User: How does a nanobody grip a surface where greasy strands lie among loops carrying charged arginines? The target is an AlpA family phage regulatory protein from Variovorax.

Target: MFNSETVHMQAPPVLKAAPGDRFLRIQEVERRVCLKKSAIYARMSAGKFPRSVSLGRRCTVWLKSSIDAWIVEQVDSANGVNARSPKLTETQASEV

Starting nanobody: EVQLVESGGGLVQPGGSLRLSCAASGFNLNNYLLGWFRQAPGQEREFVALILYAGGLTDYEDSAKGRFTISRDNAKNTVYLQMNSLKPEDTGVYFCAALNVSALTMSDFQYWGQGTQVTVSS

Computed backbone of the complex, before any changes:
Amino acid sequence: MFNSETVHMQAPPVLKAAPGDRFLRIQEVERRVCLKKSAIYARMSAGKFPRSVSLGRRCTVWLKSSIDAWIVEQVDSANGVNARSPKLTETQASEV
Amino acid sequence: EVQLVESGGGLVQPGGSLRLSCAASGFNLNNYLLGWFRQAPGQEREFVALILYAGGLTDYEDSAKGRFTISRDNAKNTVYLQMNSLKPEDTGVYFCAALNVSALTMSDFQYWGQGTQVTVSS
Repeated sequence: MFNSETVHMQAPPVLKAAPGDRFLRIQEVERRVCLKKSAIYARMSAGKFPRSVSLGRRCTVWLKSSIDAWIVEQVDSANGVNARSPKLTETQASEV
Repeated sequence: EVQLVESGGGLVQPGGSLRLSCAASGFNLNNYLLGWFRQAPGQEREFVALILYAGGLTDYEDSAKGRFTISRDNAKNTVYLQMNSLKPEDTGVYFCAALNVSALTMSDFQYWGQGTQVTVSS
């Protein structure tokens, strides 16, 4: 299909650095996401975790910005649940 | 055609310095993650330093921190490895490698140079 991808032809920024970004190793990723290595790799296999780069010899890195974005996505899901639950159910136009 | 050409290797005494260069031709490094790797005789190739060319984000293996600096020259489409306080353990063939940032997760580096020999010996 010659033009099938025109709707989303923008260059997807998989490993583009943001200001203040850095590379994280598995130990720091575990701390930031509160998951053990086995759970992280299981989520990666399922397509539910940020991309990484293998440096060989069991050395893998992620961009901090990719991990931060994933964390925000998880918090937003939790906030959606919390925002829906108690006393004020988003009847006001406020940030959740 | 993508090519990486390393240079700047040589024989140096312990405590000395060398600057390695990795010149790229046939592609725009702004879309690439660049790395330096080294291989001593009889050893597996090991990671030394990493740079995301756009923006200049870097990382290092532990023994290189504080001694080695990876950098770039956008005007020359070139990546450098400044190596100071060299030790005999740093001896090996140093390779420059590149990986397109749009590549699949957990991809190996796609392009490799021929390598440049670094020998640290008294």

Reply: It has to cover the nonpolar side chains while leaving nearby charges with water or a polar partner. All structures and binding effects here are computed from modelled interfaces, not measured.

User: How does the nanobody's L33→R/D59→F variant bind compared with the start?

Reply: It is predicted to bind more weakly, so the start remains the current lead. L33 in CDR1 rests on target F23 and V53, while D59 in CDR2 meets target F23 and forms a salt bridge with R25. The variant has no reliable pose, but burying a charge and deleting that bridge could both cost.

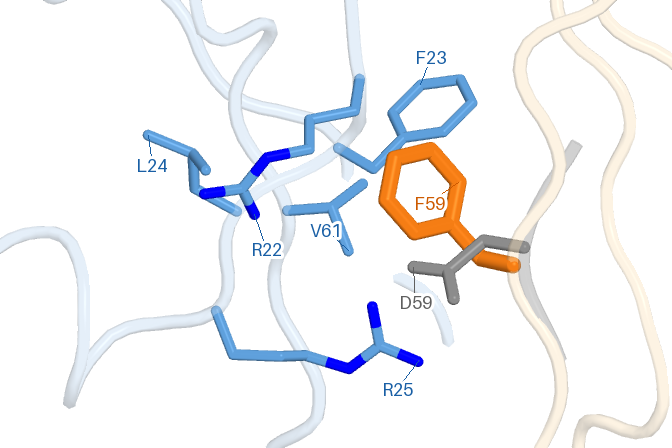
D59→F overlaid on the earlier pose, with the old side chain gray, the new orange, and target residues including F23 and R25 blue. The close-ups each come from a single predicted structure, whose polar contacts are dashed; the text follows the consensus of the predictions, so the two can differ.

User: Does N28→T/M106→Y outperform the current lead?

Reply: Yes, in the prediction, and both mutations carry forward. In CDR3, M106 touches target M44 and shares a backbone hydrogen bond with S52; tyrosine instead lies along target R51, S52 and V53. Its broad ring may suit that stretch, though the round doesn't isolate it. Position 28 in CDR1 makes no lasting contact either way.

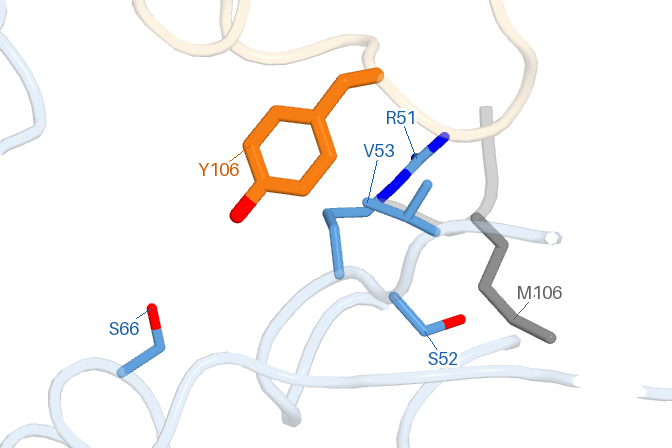
M106→Y near target R51, S52 and V53, with the old binder overlaid on the new pose.

User: Does V101→T/S107→N/F109→G undermine what the current lead does well?

Reply: No, it is predicted to build on it, and becomes the current lead. In CDR3, T101 keeps valine's contact with target L15, N107 loses a faint touch on target S52 to S54, and G109 gives up target V53 and L55. The pose shifts, perhaps compensating: binder F37 and L50 reach target C59, and binder A97 replaces F47 on target L55.

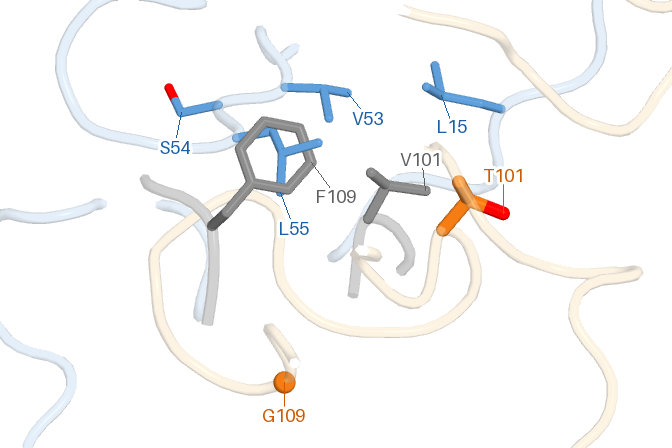
V101→T/F109→G with target L15, V53, S54 and L55.

User: What's the effect of G55→S/D108→P?

Reply: Positive, by prediction, and both are kept. Binder S55 in CDR2 grazes target A17, where glycine had no stable contact, and position 108 in CDR3 holds nothing before or after. The contacts hardly explain the gain; proline may stiffen the loop.

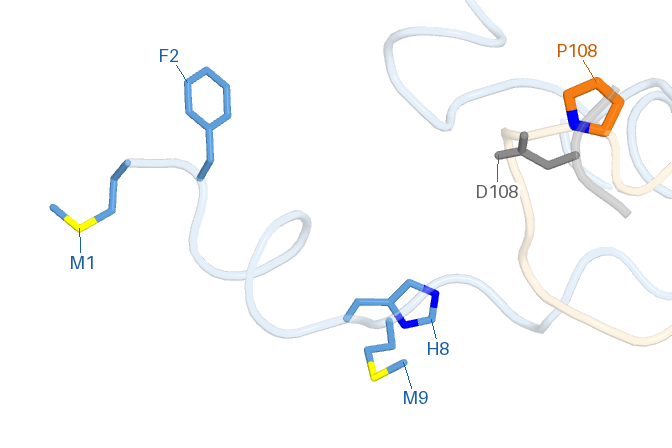
D108→P with target M1, F2, H8 and M9.

User: How does L104→P/G109→F compare with the current lead?

Reply: It is predicted to bind more tightly and takes over. Both CDR3 positions were disengaged; now P104 skims target R51 and the restored F109 covers target V53 and L55. The pose shifts, bringing binder F47 and L50 onto target L55 and binder L52 onto target A17. That nonpolar burial may outweigh the losses, which include binder E44's salt bridge to target R58.

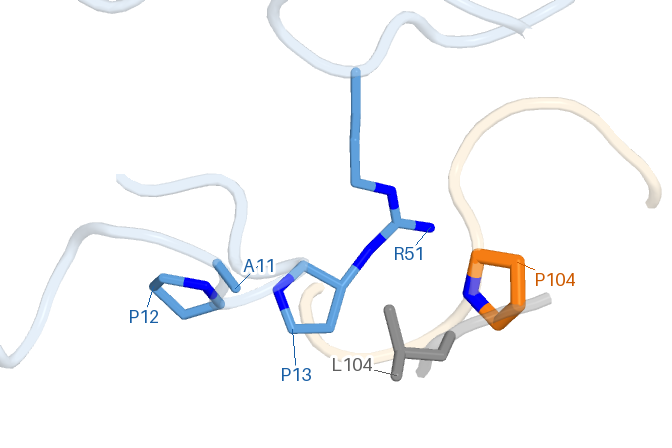
L104→P with target P12, P13 and R51.

User: Does S55→G/A103→P outperform the current lead?

Reply: No, it is predicted to fall far short, and is dropped. Binder position 55 loses its light touch on target A17. In CDR3, A103's backbone hydrogen bond to target R51 gives way to proline contacts with target P12 and V14, possibly a poor exchange.

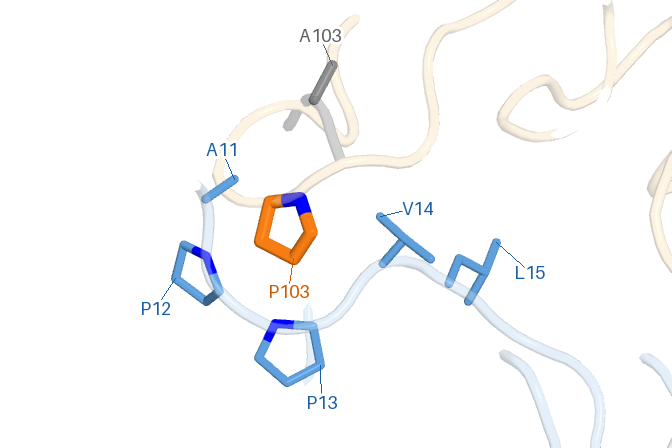
A103→P near target P12 and V14, with the old binder overlaid on the new pose.

User: Does L57→F/D59→N undermine the current lead?

Reply: Yes, severely, in the prediction. L57 in CDR2 nestles among target A17, D21, R22 and F23, and binder D59 pairs with target R25. No dependable pose emerges, but the ring may crowd that niche, and neutral asparagine cannot form the salt bridge.

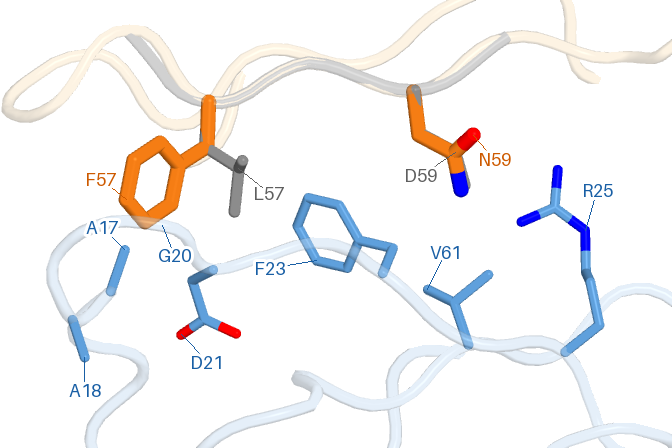
L57→F/D59→N overlaid on the earlier pose near target A17, F23 and R25.

User: What's the effect of L57→N/F109→L?

Reply: Negative, and strongly so, as modelled. The variant cannot be placed with confidence. Asparagine presumably covers target A17 and F23 less well than leucine does, while binder L109 offers less surface than phenylalanine for target V53 and L55.

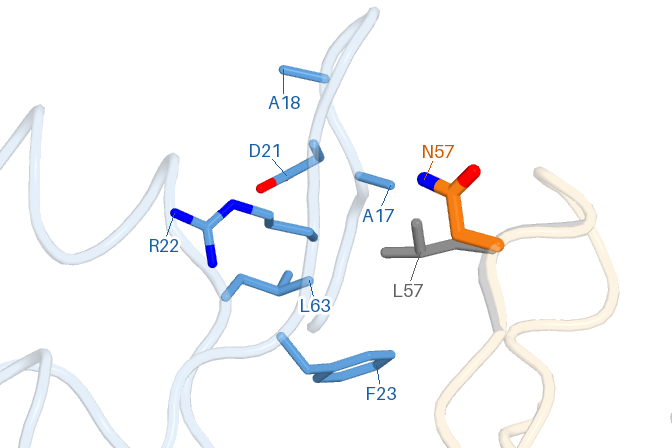
L57→N overlaid on the earlier pose near target A17, D21, R22 and F23.

User: How does L52→K/N107→Q bind beside the current lead?

Reply: Far more weakly, by prediction, with no trustworthy pose. L52 in CDR2 sits against target L15 and A17, nonpolar company that probably suits lysine poorly. Binder N107 touches target S54 in the current lead, so lengthening it could also matter.

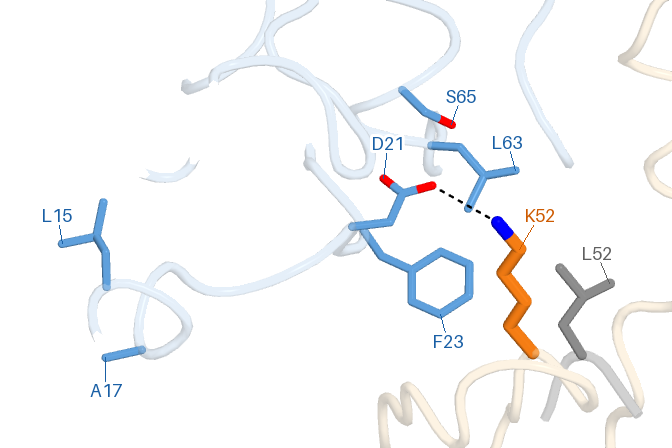
L52→K with target L15, A17, D21 and F23.

User: Does L52→I/S55→M/T105→S outperform the current lead?

Reply: No, its predicted binding is much weaker. Binder position 52 trades target L15 and A17 for F23, while binder M55 settles on target A17. Position 105 in CDR3 still just brushes target R51, and binder L33 loses target V53. Isoleucine's earlier branching may disturb the fit.

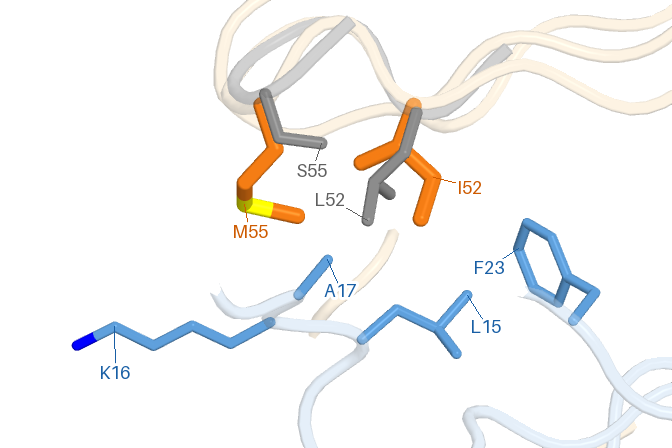
L52→I/S55→M with target L15, A17 and F23.

User: Does L57→M/T101→L/T105→Y undermine the current lead?

Reply: Yes, the predicted loss is large. Binder M57 swaps target A17 for L63, and binder Y105 leans more fully on target R51. But L101 loses threonine's packing and backbone hydrogen bond with target L15, and framework Y60 loses its backbone bond to target R25. Added nonpolar contact apparently cannot repay that.

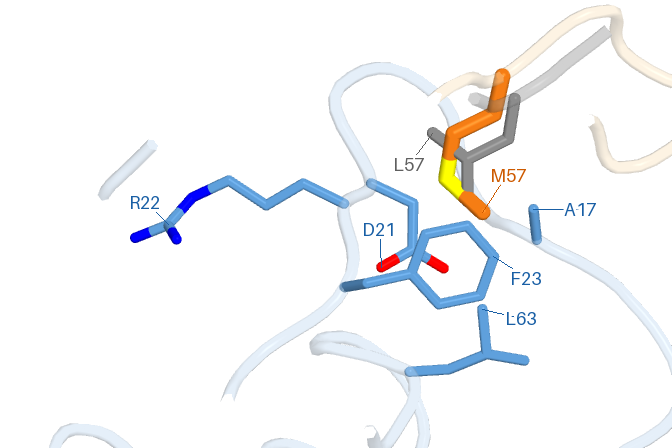
L57→M with target A17, F23 and L63.

User: What does T101→V/S102→R/Y106→M do to binding?

Reply: Negative, by a wide predicted margin. In CDR3, V101 retains the bond to target L15 and adds contact with target V14 and a backbone bond to R51. R102 presses on target V14, which serine only grazed, and M106 leaves the edge of target S52 to S54 for M44. These contacts don't explain the drop.

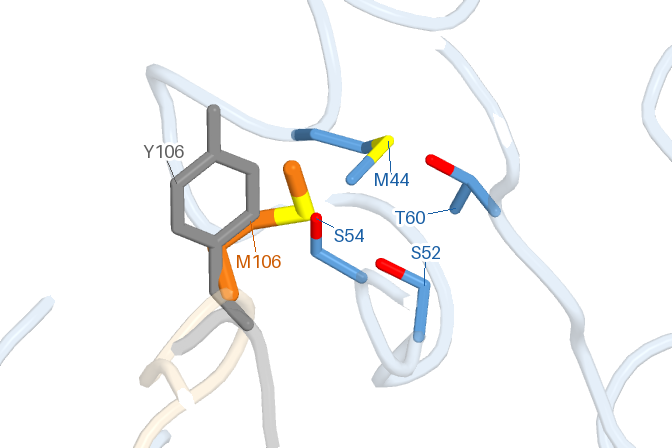
Y106→M with target M44, S52 and S54.

User: How does L50→F/F109→D compare with the current lead?

Reply: It is expected to bind far more weakly. The pose shifts, with CDR2 position 50 moving from target F23 and L55 to C59 and V61. Binder D109 lets go of target V53 and L55, and binder F47 also loses target L55. Uncovering that leucine is a plausible cost.

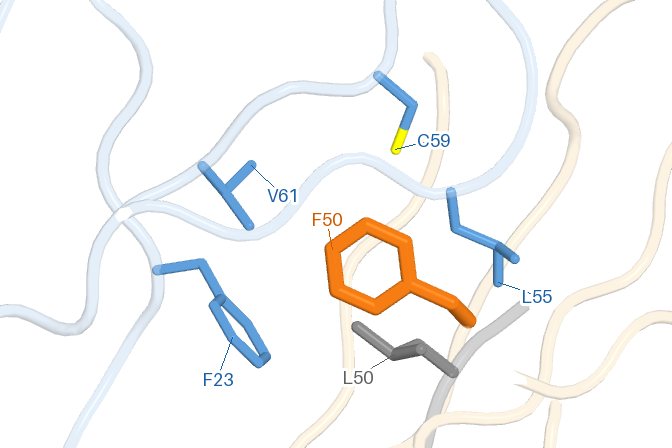
L50→F with target F23, L55, C59 and V61.

User: Does L33→Y/L99→H outperform the current lead?

Reply: No, it underperforms badly in the prediction. Binder Y33 adds target F23 to its contacts with L15 and V53, and H99 in CDR3 firms up a faint touch on target V53. Yet binder Y60 and T101 lose their backbone bonds to target R25 and L15, perhaps because the rings wedge the surfaces apart.

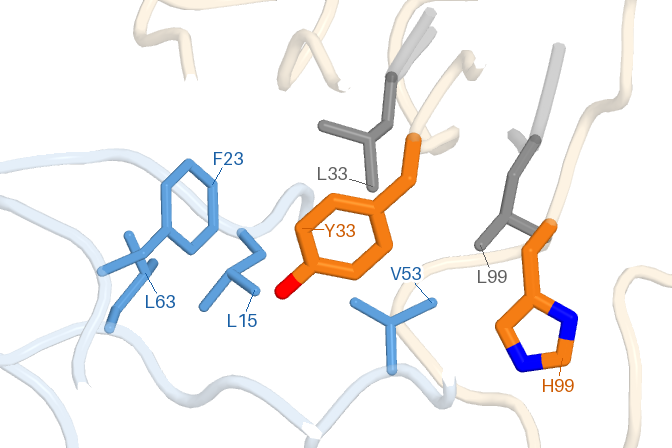
L33→Y/L99→H with target L15, F23 and V53.

User: Does L33→M/L50→R/T58→Y undermine the current lead?

Reply: Yes, heavily, as computed, and no convincing pose appears. The original leucines cover target L15, V53, F23 and L55, while T58 in CDR2 only skims target F23. Arginine in that greasy patch is a likely problem, though any of these mutations could contribute.

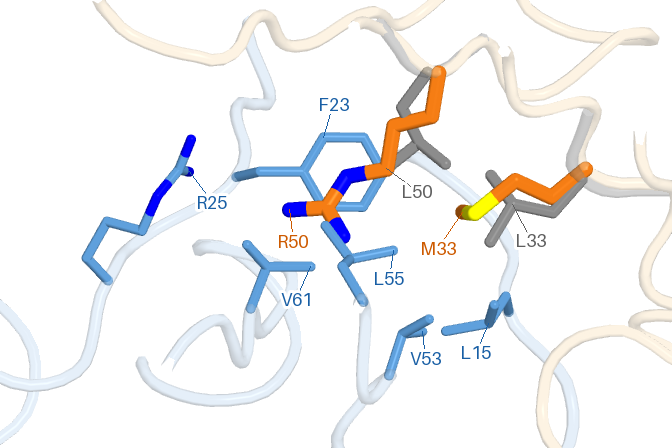
L50→R/L33→M overlaid on the earlier pose near target L15, F23, V53 and L55.

User: And the effect of L33→P/S55→L?

Reply: Negative, sharply so in the prediction. Binder L33 lies against target L15 and V53, whereas binder S55 hardly reaches target A17. The variant's placement is uncertain, but proline may both remove packing and distort the backbone.

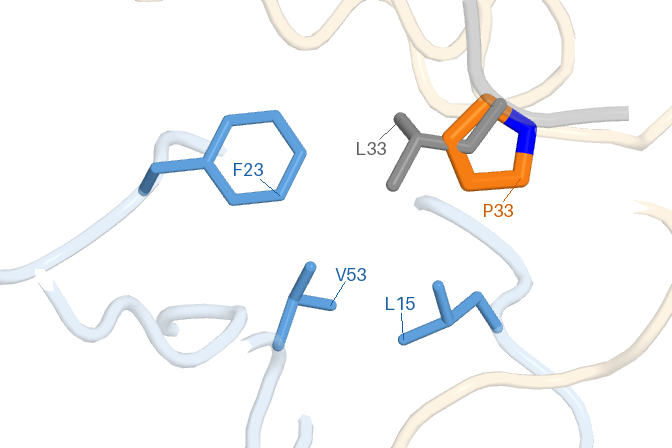
L33→P overlaid on the earlier pose near target L15, F23 and V53.

User: How does L57→I/S102→G/Y106→H bind compared with the current lead?

Reply: More weakly, by prediction. Binder I57 keeps leucine's partners, while G102 and H106 retain only parts of already faint contacts, at target V14 and S52 respectively. Binder A103 loses its backbone bond to target R51, which may account for the decline.

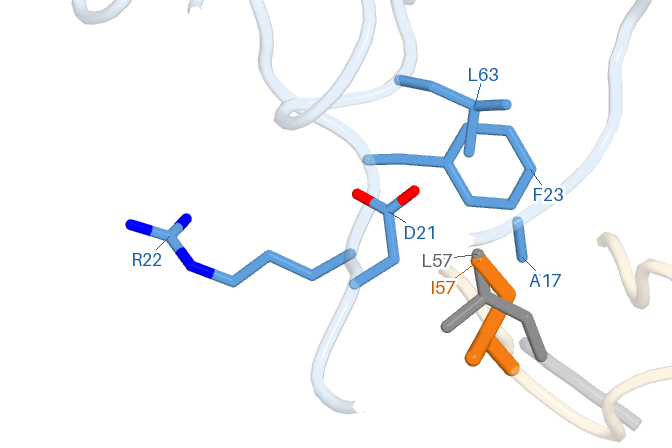
L57→I with target A17, D21, R22 and F23.

User: Which design comes out best overall?

Reply: The one from round five, carrying N28→T/G55→S/V101→T/L104→P/M106→Y/S107→N/D108→P, with F109 restored. It is predicted to bind far better than the start, with a moderately confident interface.

Final nanobody: EVQLVESGGGLVQPGGSLRLSCAASGFTLNNYLLGWFRQAPGQEREFVALILYASGLTDYEDSAKGRFTISRDNAKNTVYLQMNSLKPEDTGVYFCAALNTSAPTYNPFQYWGQGTQVTVSS

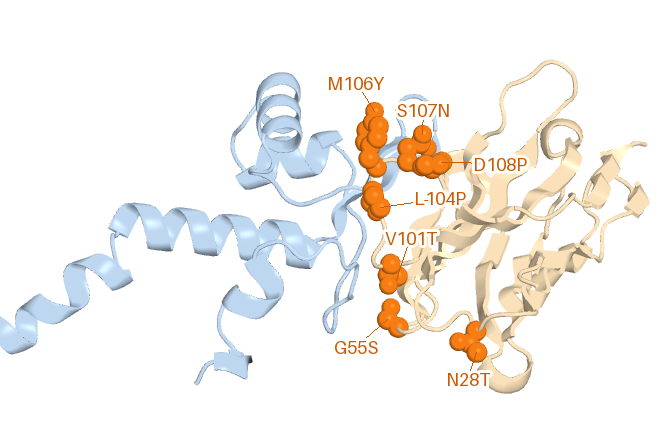
The whole final complex, with the target pale blue, the binder pale orange and side chains that differ from the start as orange spheres.

User: What does this target want from a binder?

Reply: The predictions favor leucines at binder positions 33, 50, 52 and 57, covering target L15, A17, F23, V53 and L55. Binder F37, F47 and F109 gather around target L55, although a design with glycine at 109 also advances in a shifted pose.

Around that core, they favor acidic E44 and D59 opposite target R57 and R25, and backbone hydrogen bonds from binder Y60, T101 and A103 to target R25, L15 and R51. Prolines at binder 104 and 108 accompany gains, while those at 33 and 103 accompany losses.

They disfavor charges or new bulky rings in the leucine patch, and extra packing bought at the expense of those backbone bonds. Since every round combines mutations, these single-position preferences remain inferences.